# Shaping a helical minibinder against a glutaredoxin domain

The surface this binder covers is a patchwork of helices and loops, with charged, polar and hydrophobic side chains lying close together. It belongs to a glutaredoxin domain-containing protein from Candidatus Moranbacteria.

Target sequence: MNKKMNKYFLTAVFLGFGLILSGCGQPSGDVDKNAKIIFFYGQECPHCKIVEKYIEDNKIAEKVNFAQGEVYHNKTNSALLAEKAGKCGIDTKAIGVPFLWENDKCYVGQEEVIQFFKDKTK

Starting binder, 63 residues: SREELRRRLKRYDPLQAQRYKRAFAEYLERQPGLSEEEKFSRRMAFARIIDAEFQRKLEALAA

In silico complex, binder last:
Amino acid sequence: MNKKMNKYFLTAVFLGFGLILSGCGQPSGDVDKNAKIIFFYGQECPHCKIVEKYIEDNKIAEKVNFAQGEVYHNKTNSALLAEKAGKCGIDTKAIGVPFLWENDKCYVGQEEVIQFFKDKTK
Amino acid sequence: SREELRRRLKRYDPLQAQRYKRAFAEYLERQPGLSEEEKFSRRMAFARIIDAEFQRKLEALAA
């Protein structure tokens, strides 16, 4: 039987797919609940996008070790947000994103979270 | 024009989104038979819907 298949065509397809780490990758896995710093955010949250832009523009992830937990589409992360906020005495009706937790300290809203990162990277 | 687009994007009102979320939280507090966990879950689902609505409105204005 003749087995001369076009290996270069198949190889090129597989290599192309193997290197595609498109934005379809799901980053919304369960956050490490033992992380010392956790940034809670919602995927659709406009104020969270402002914090994310600050983090990117100032290369915060290279300077500060923190976890990120998406809460609009991940119920485990959402429950963790409520737990951490409760430890800070935050009114359950006022819990929302963006929100940052550091060792029983809570930072609520884009201004406080951005100021936290500014203070950490002085 | 970019100036007209910028003017339309300024009409996004985060305080209005916050007011909707607060009004819904107050509505939930008046409902009998809801646990604190159920009220929190419904507030987060509502917040996602509100934020998605405003994000979609901003994207429509940018087109």

The binder's second helix runs across the target's Glu44 to Pro46, Val71 to His73, and Ser78 and Ala82. Its first helix reaches the target's His47 and Lys93.

Every structure and every verdict on binding here is computed rather than measured. Each variant is built from and compared with the reference, the best design so far.

## R43Y, M44D and R48M

Is the design a worse predicted binder after R43Y, M44D and R48M? Yes, far worse.

In the reference, the binder's Arg43 hydrogen-bonds to the backbone of target Thr92, its Met44 rests on target Val71 and Tyr72, and its Arg48 lies against target Glu44, Tyr72 and His73. The variant has no reliable pose. A charged aspartate plausibly suits the hydrophobic patch poorly, but any of the three substitutions could be responsible.

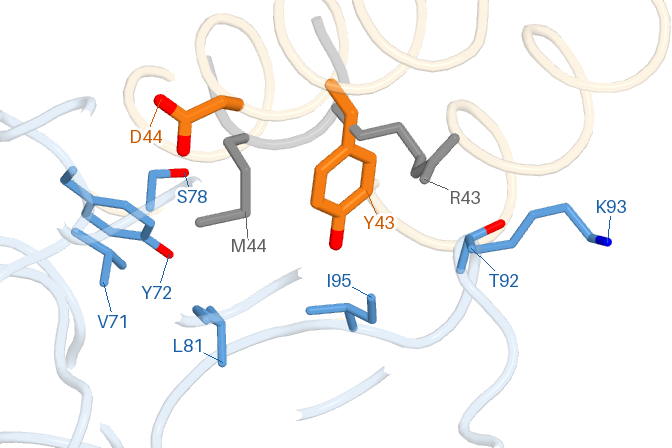
R43Y and M44D near target Val71, Tyr72 and Thr92, with old side chains gray, new ones orange and target residues blue. Throughout, dashed lines are the polar contacts of just the one model drawn; only those that persist from model to model count as bonds in the text.

## E29S, E36N and R43K

Is predicted binding lower or higher after E29S, E36N and R43K? Much lower.

The binder shifts. Its Ser29 still meets target Lys93, its Asn36 loses a faint contact with target Thr92, and its Lys43 hydrogen-bonds to the backbone of target Thr92 and Ile95. These modest changes do not explain so large a drop.

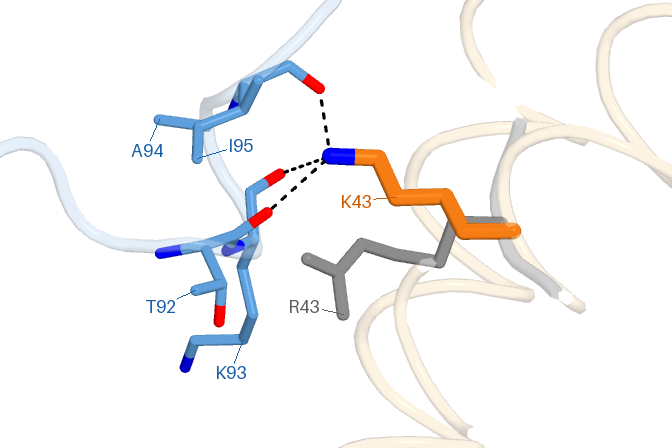
R43K beside target Thr92, Lys93 and Ile95.

## D51R

Does D51R make this a weaker binder in the model? Yes, much weaker.

The binder's Asp51, on the second helix, fits against target Glu44, Cys45, Pro46 and Tyr72, hydrogen-bonding to the tyrosine. With arginine, no dependable pose emerges. The site probably needs a short hydrogen-bond acceptor, and arginine is a long donor.

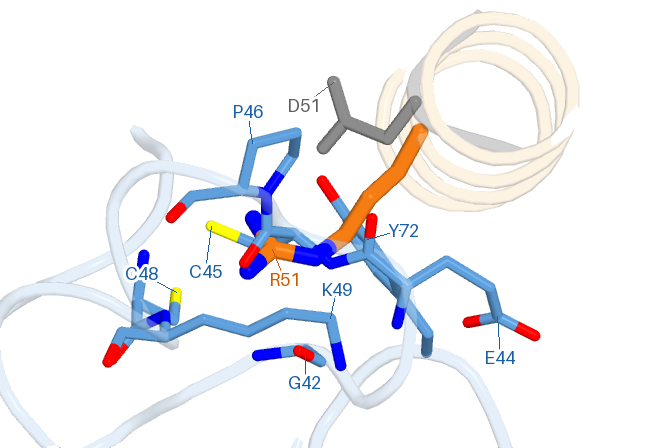
D51R among target Glu44, Cys45, Pro46 and Tyr72.

## F40Q

Is it true that F40Q leaves predicted binding unaffected? No, binding rises.

The binder's Phe40, on the second helix, leans on target Ser78, Ala82 and Ile95. Glutamine gives up Ile95 but hydrogen-bonds to both the side chain and backbone of Ser78, suggesting that this spot rewards a polar partner. Elsewhere, binder Glu26 gains contact with target Lys93, while binder Arg43 lets go of that lysine and of its bond to target Thr92. This variant becomes the reference.

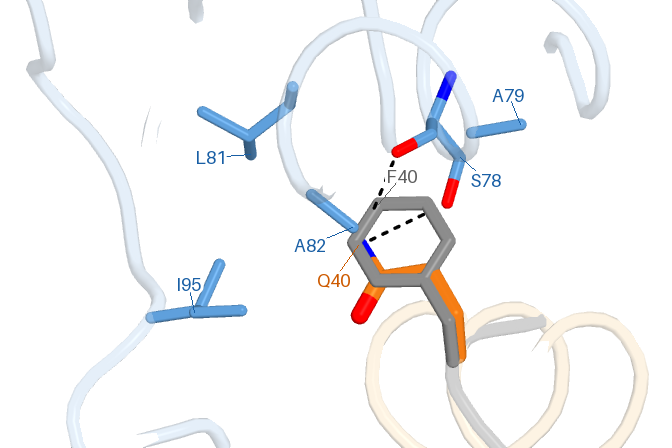
F40Q beside target Ser78, Ala82 and Ile95.

## K21I, R22D and E29T

Are K21I, R22D and E29T tolerated without loss of predicted affinity? No, the loss is large.

All three sit on the binder's first helix. In the reference, its Arg22 lies against target Lys93, while its Lys21 and Glu29 only graze target Tyr72 and Thr92, respectively. The variant cannot be placed with confidence. Removing two positive charges and adding a negative one may matter, but no single cause is isolated.

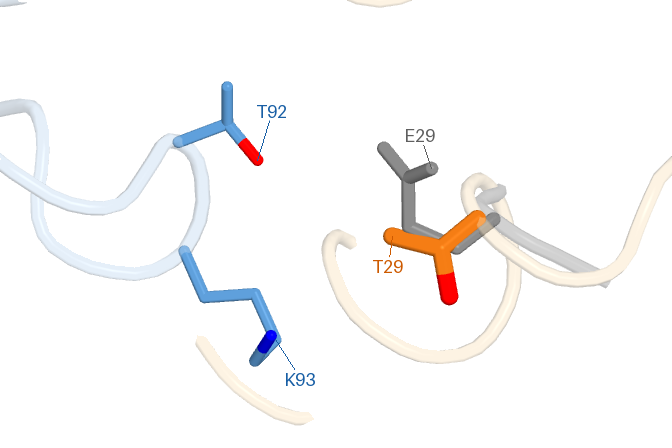
E29T near target Thr92 and Lys93.

## A25G

Does A25G weaken or strengthen the predicted grip on the target? It weakens it.

The binder's Ala25 sets its methyl group against target Lys93, which glycine hardly reaches. Glycine also tends to loosen helices. Either effect could outweigh the gains, a salt bridge from binder Arg22 to target Asp91 and a restored bond from binder Arg43 to target Thr92.

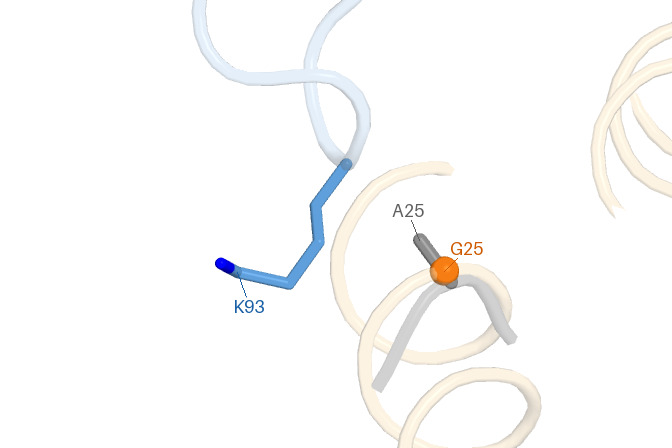
A25G next to target Lys93.

## Q40T and E59A

With Q40T and E59A, is the design expected to bind worse than the reference? Yes, worse.

The binder's Thr40 keeps contact with target Ala82 but loses both bonds to target Ser78, probably because it is too short. The pose shifts, and new bonds to target Thr92 do not compensate. Binder position 59 has no lasting contact either way, so position 40 is the likelier cause.

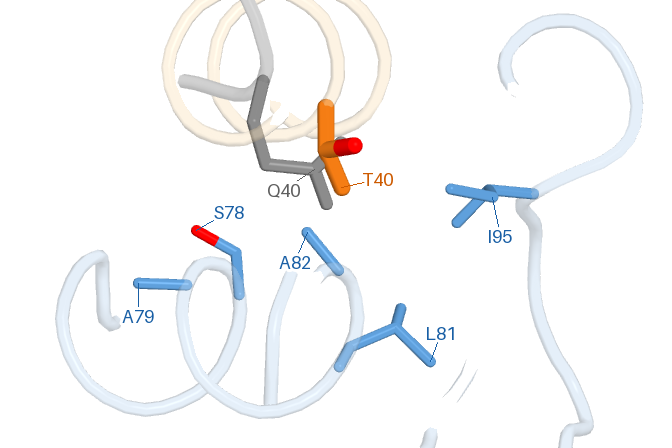
Q40T near target Ser78 and Ala82.

## Q40E, D51E and Q55A

Is computed binding lower or higher after Q40E, D51E and Q55A? Far lower.

No trustworthy pose remains. The binder's Glu40 lacks the amide that can donate hydrogen bonds to target Ser78, and its Glu51 may be too long for the niche beside target Tyr72. Its Ala55 replaces a glutamine that only brushed target Glu44 and Lys49. The three effects cannot be separated.

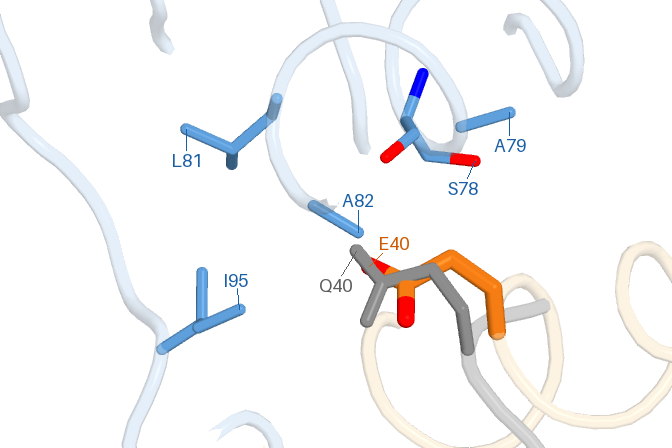
Q40E near target Ser78 and Ala82.

## Y12M, A52N and A63D

Do Y12M, A52N and A63D make a weaker predicted binder? Yes, a weaker one.

Binder positions 12 and 63 stay clear of the target, and its Asn52 skims target Glu44 much as alanine does. The pose shifts and binder Asp51 loses touch with that glutamate, though the contacts do not reveal why.

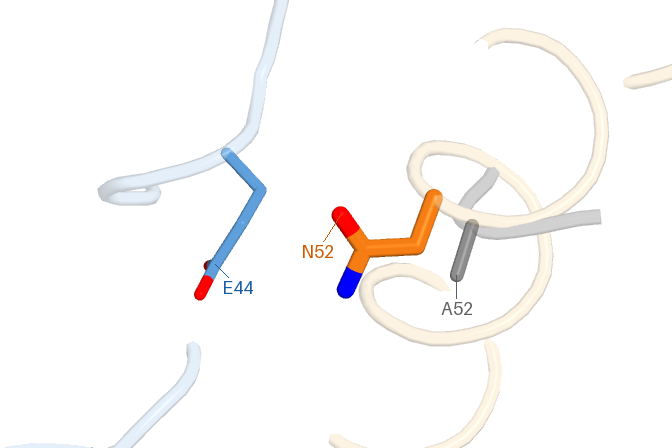
A52N beside target Glu44.

## P14H and Q55L

Would P14H and Q55L leave predicted binding unaffected? No, it improves.

On the binder's first helix, His14 settles against target His47, which proline scarcely reaches. On the second, Leu55 turns glutamine's glancing contacts into packing against target Glu44, Pro46 and Lys49. Leucine plausibly suits the proline ring and the hydrocarbon stems of those charged residues. Either substitution could supply the gain, and both enter the new reference.

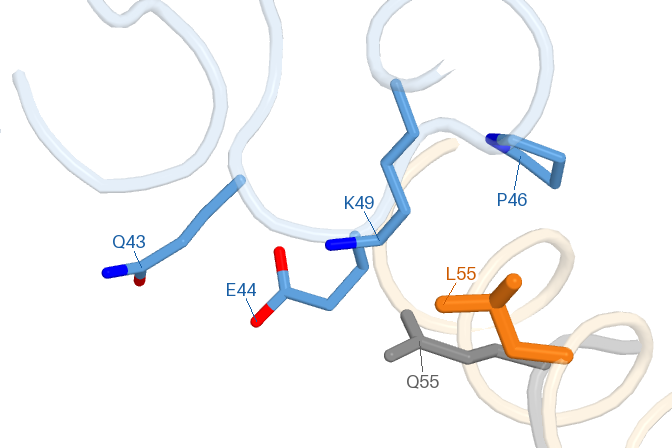
Q55L against target Glu44, Pro46 and Lys49.

## Q40F

Is Q40F tolerated without loss of modelled affinity? No, affinity falls.

The binder's Phe40 regains target Ile95 but cannot make glutamine's bonds to target Ser78. The pose shifts, binder Arg43 recovers its original contacts, and binder Glu26 leaves target Lys93. This reversal supports the inference that glutamine's bonds are worth more here than aromatic bulk.

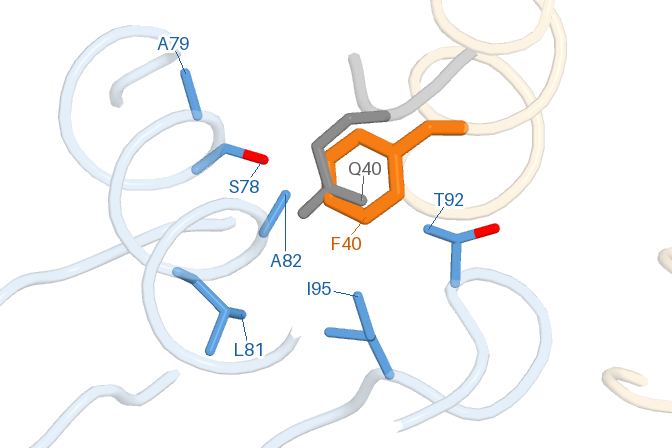
Q40F near target Ser78, Ala82 and Ile95.

## E37G

Does E37G weaken or strengthen the computed grip? Neither, it is essentially unchanged.

Position 37, on the binder's second helix, makes no persistent target contact with either residue, which may explain the indifference. The reference keeps its glutamate.

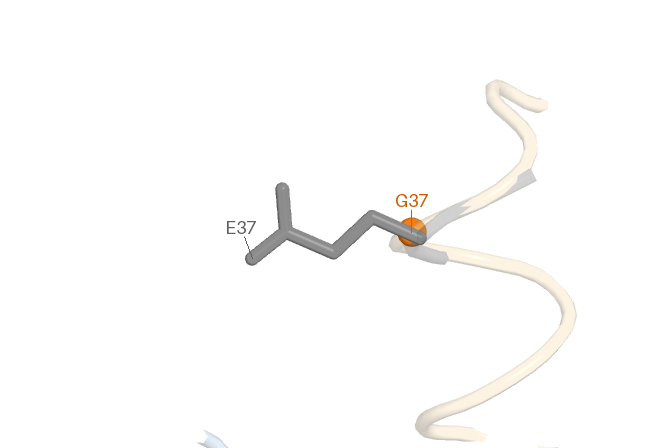
E37G, with no target residue close enough to be drawn.

## E29S, M44K and A47K

Is the predicted binding worse than the reference's after E29S, M44K and A47K? Yes, it is worse.

The binder adopts a different pose, and all three positions lose their contacts. In the reference, its Glu29 hydrogen-bonds to target Thr92, its Met44 covers target Val71 and Tyr72, and its Ala47 also meets that tyrosine. Two charged lysines are probably a poor match for this hydrophobic patch, although neither is tested alone.

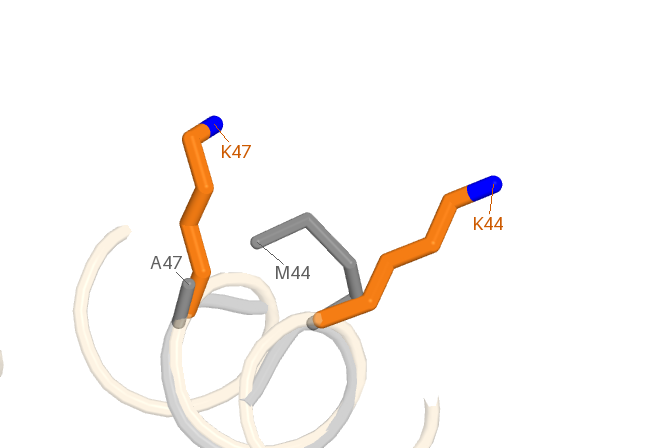
M44K and A47K, with no target residue close enough to be drawn.

## A23G and Q40F

Is binding expected to be lower or higher after A23G and Q40F? Lower.

Binder position 23 is off the interface before and after. The binder's Phe40 again trades the bonds to target Ser78 for contact with target Ile95, and the pose shifts. Since Q40F alone is unfavorable, it probably accounts for the drop.

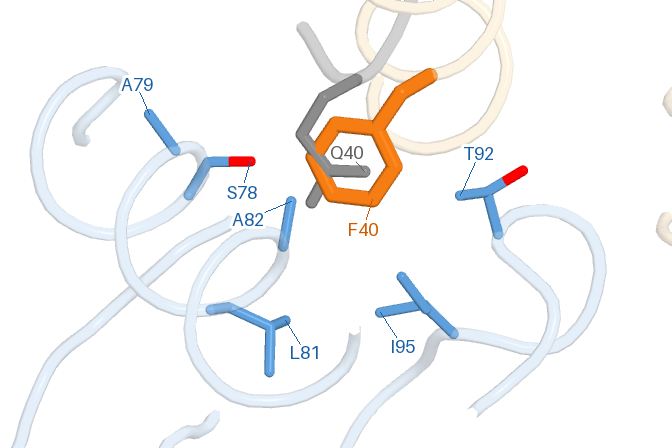
Q40F among target Ser78, Ala82 and Ile95.

## E29A, R48H and F54M

Do E29A, R48H and F54M make this a weaker binder in the model? No, binding is about the same.

The binder's Ala29 forfeits the bond to target Thr92. Its His48 keeps arginine's neighbors but hydrogen-bonds to target Glu44 instead of His73, and its Met54 replaces phenylalanine against target Pro46. Binder Leu58 also reaches that proline. Gains and losses may simply balance, and the reference stands.

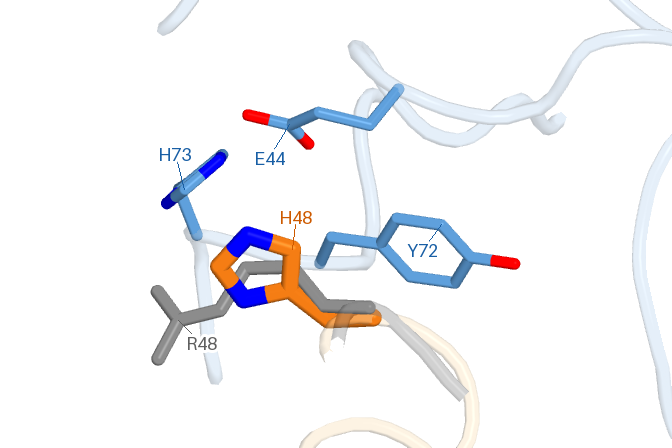
R48H beside target Glu44, Tyr72 and His73.

## R8L, A23G and F54S

Is it true that R8L, A23G and F54S leave predicted binding unaffected? No, it rises.

Binder positions 8 and 23 make no regular target contact. The binder's Ser54 largely withdraws from target Pro46, and its Leu58 takes over that contact. The smaller residue may let the helix settle, but the contacts neither clearly explain the gain nor assign it to one substitution. All three are kept.

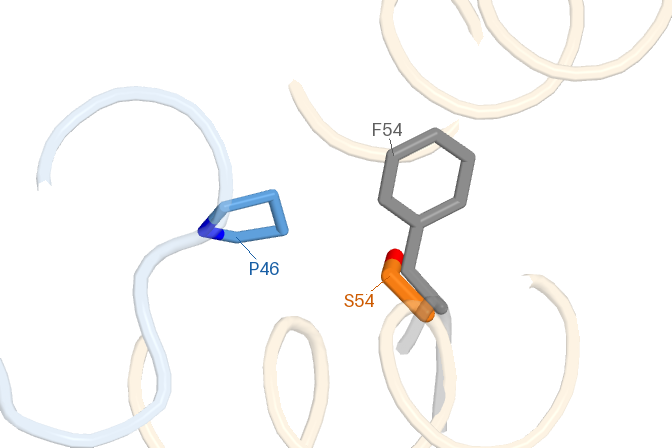
F54S next to target Pro46.

## What this target wants

The best design carries R8L, P14H, A23G, F40Q, F54S and Q55L. It is predicted to bind far better than the starting design, with a confidently modelled interface.

Final binder: SREELRRLLKRYDHLQAQRYKRGFAEYLERQPGLSEEEKQSRRMAFARIIDAESLRKLEALAA

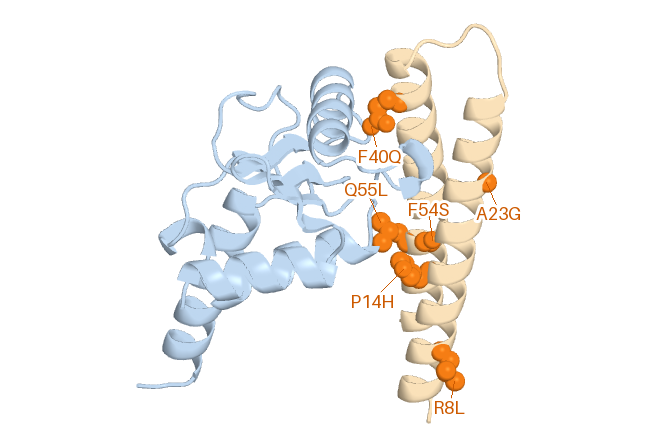
The final complex, with the target pale blue, the binder pale orange and side chains that differ from the start shown as orange spheres.

The predictions favor an interface carried by the binder's second helix. The clearest preferences are glutamine at 40, bonding to target Ser78, and aspartate at 51, bonding to target Tyr72. Evidence from combined substitutions also favors nonpolar Met44 and Ala47 over the target's Val71 and Tyr72 patch, and leucines at 55 and 58 around target Pro46 and Lys49. Binder position 48 appears to accept arginine or histidine, and 54 need not be aromatic.

On the first helix, the predictions favor keeping Ala25 against target Lys93, while His14 against target His47 may help. They disfavor phenylalanine at binder position 40, arginine at 51 and glycine at 25. Less certainly, they argue against threonine or glutamate at 40, a longer acid at 51, and charges at 44 or 47.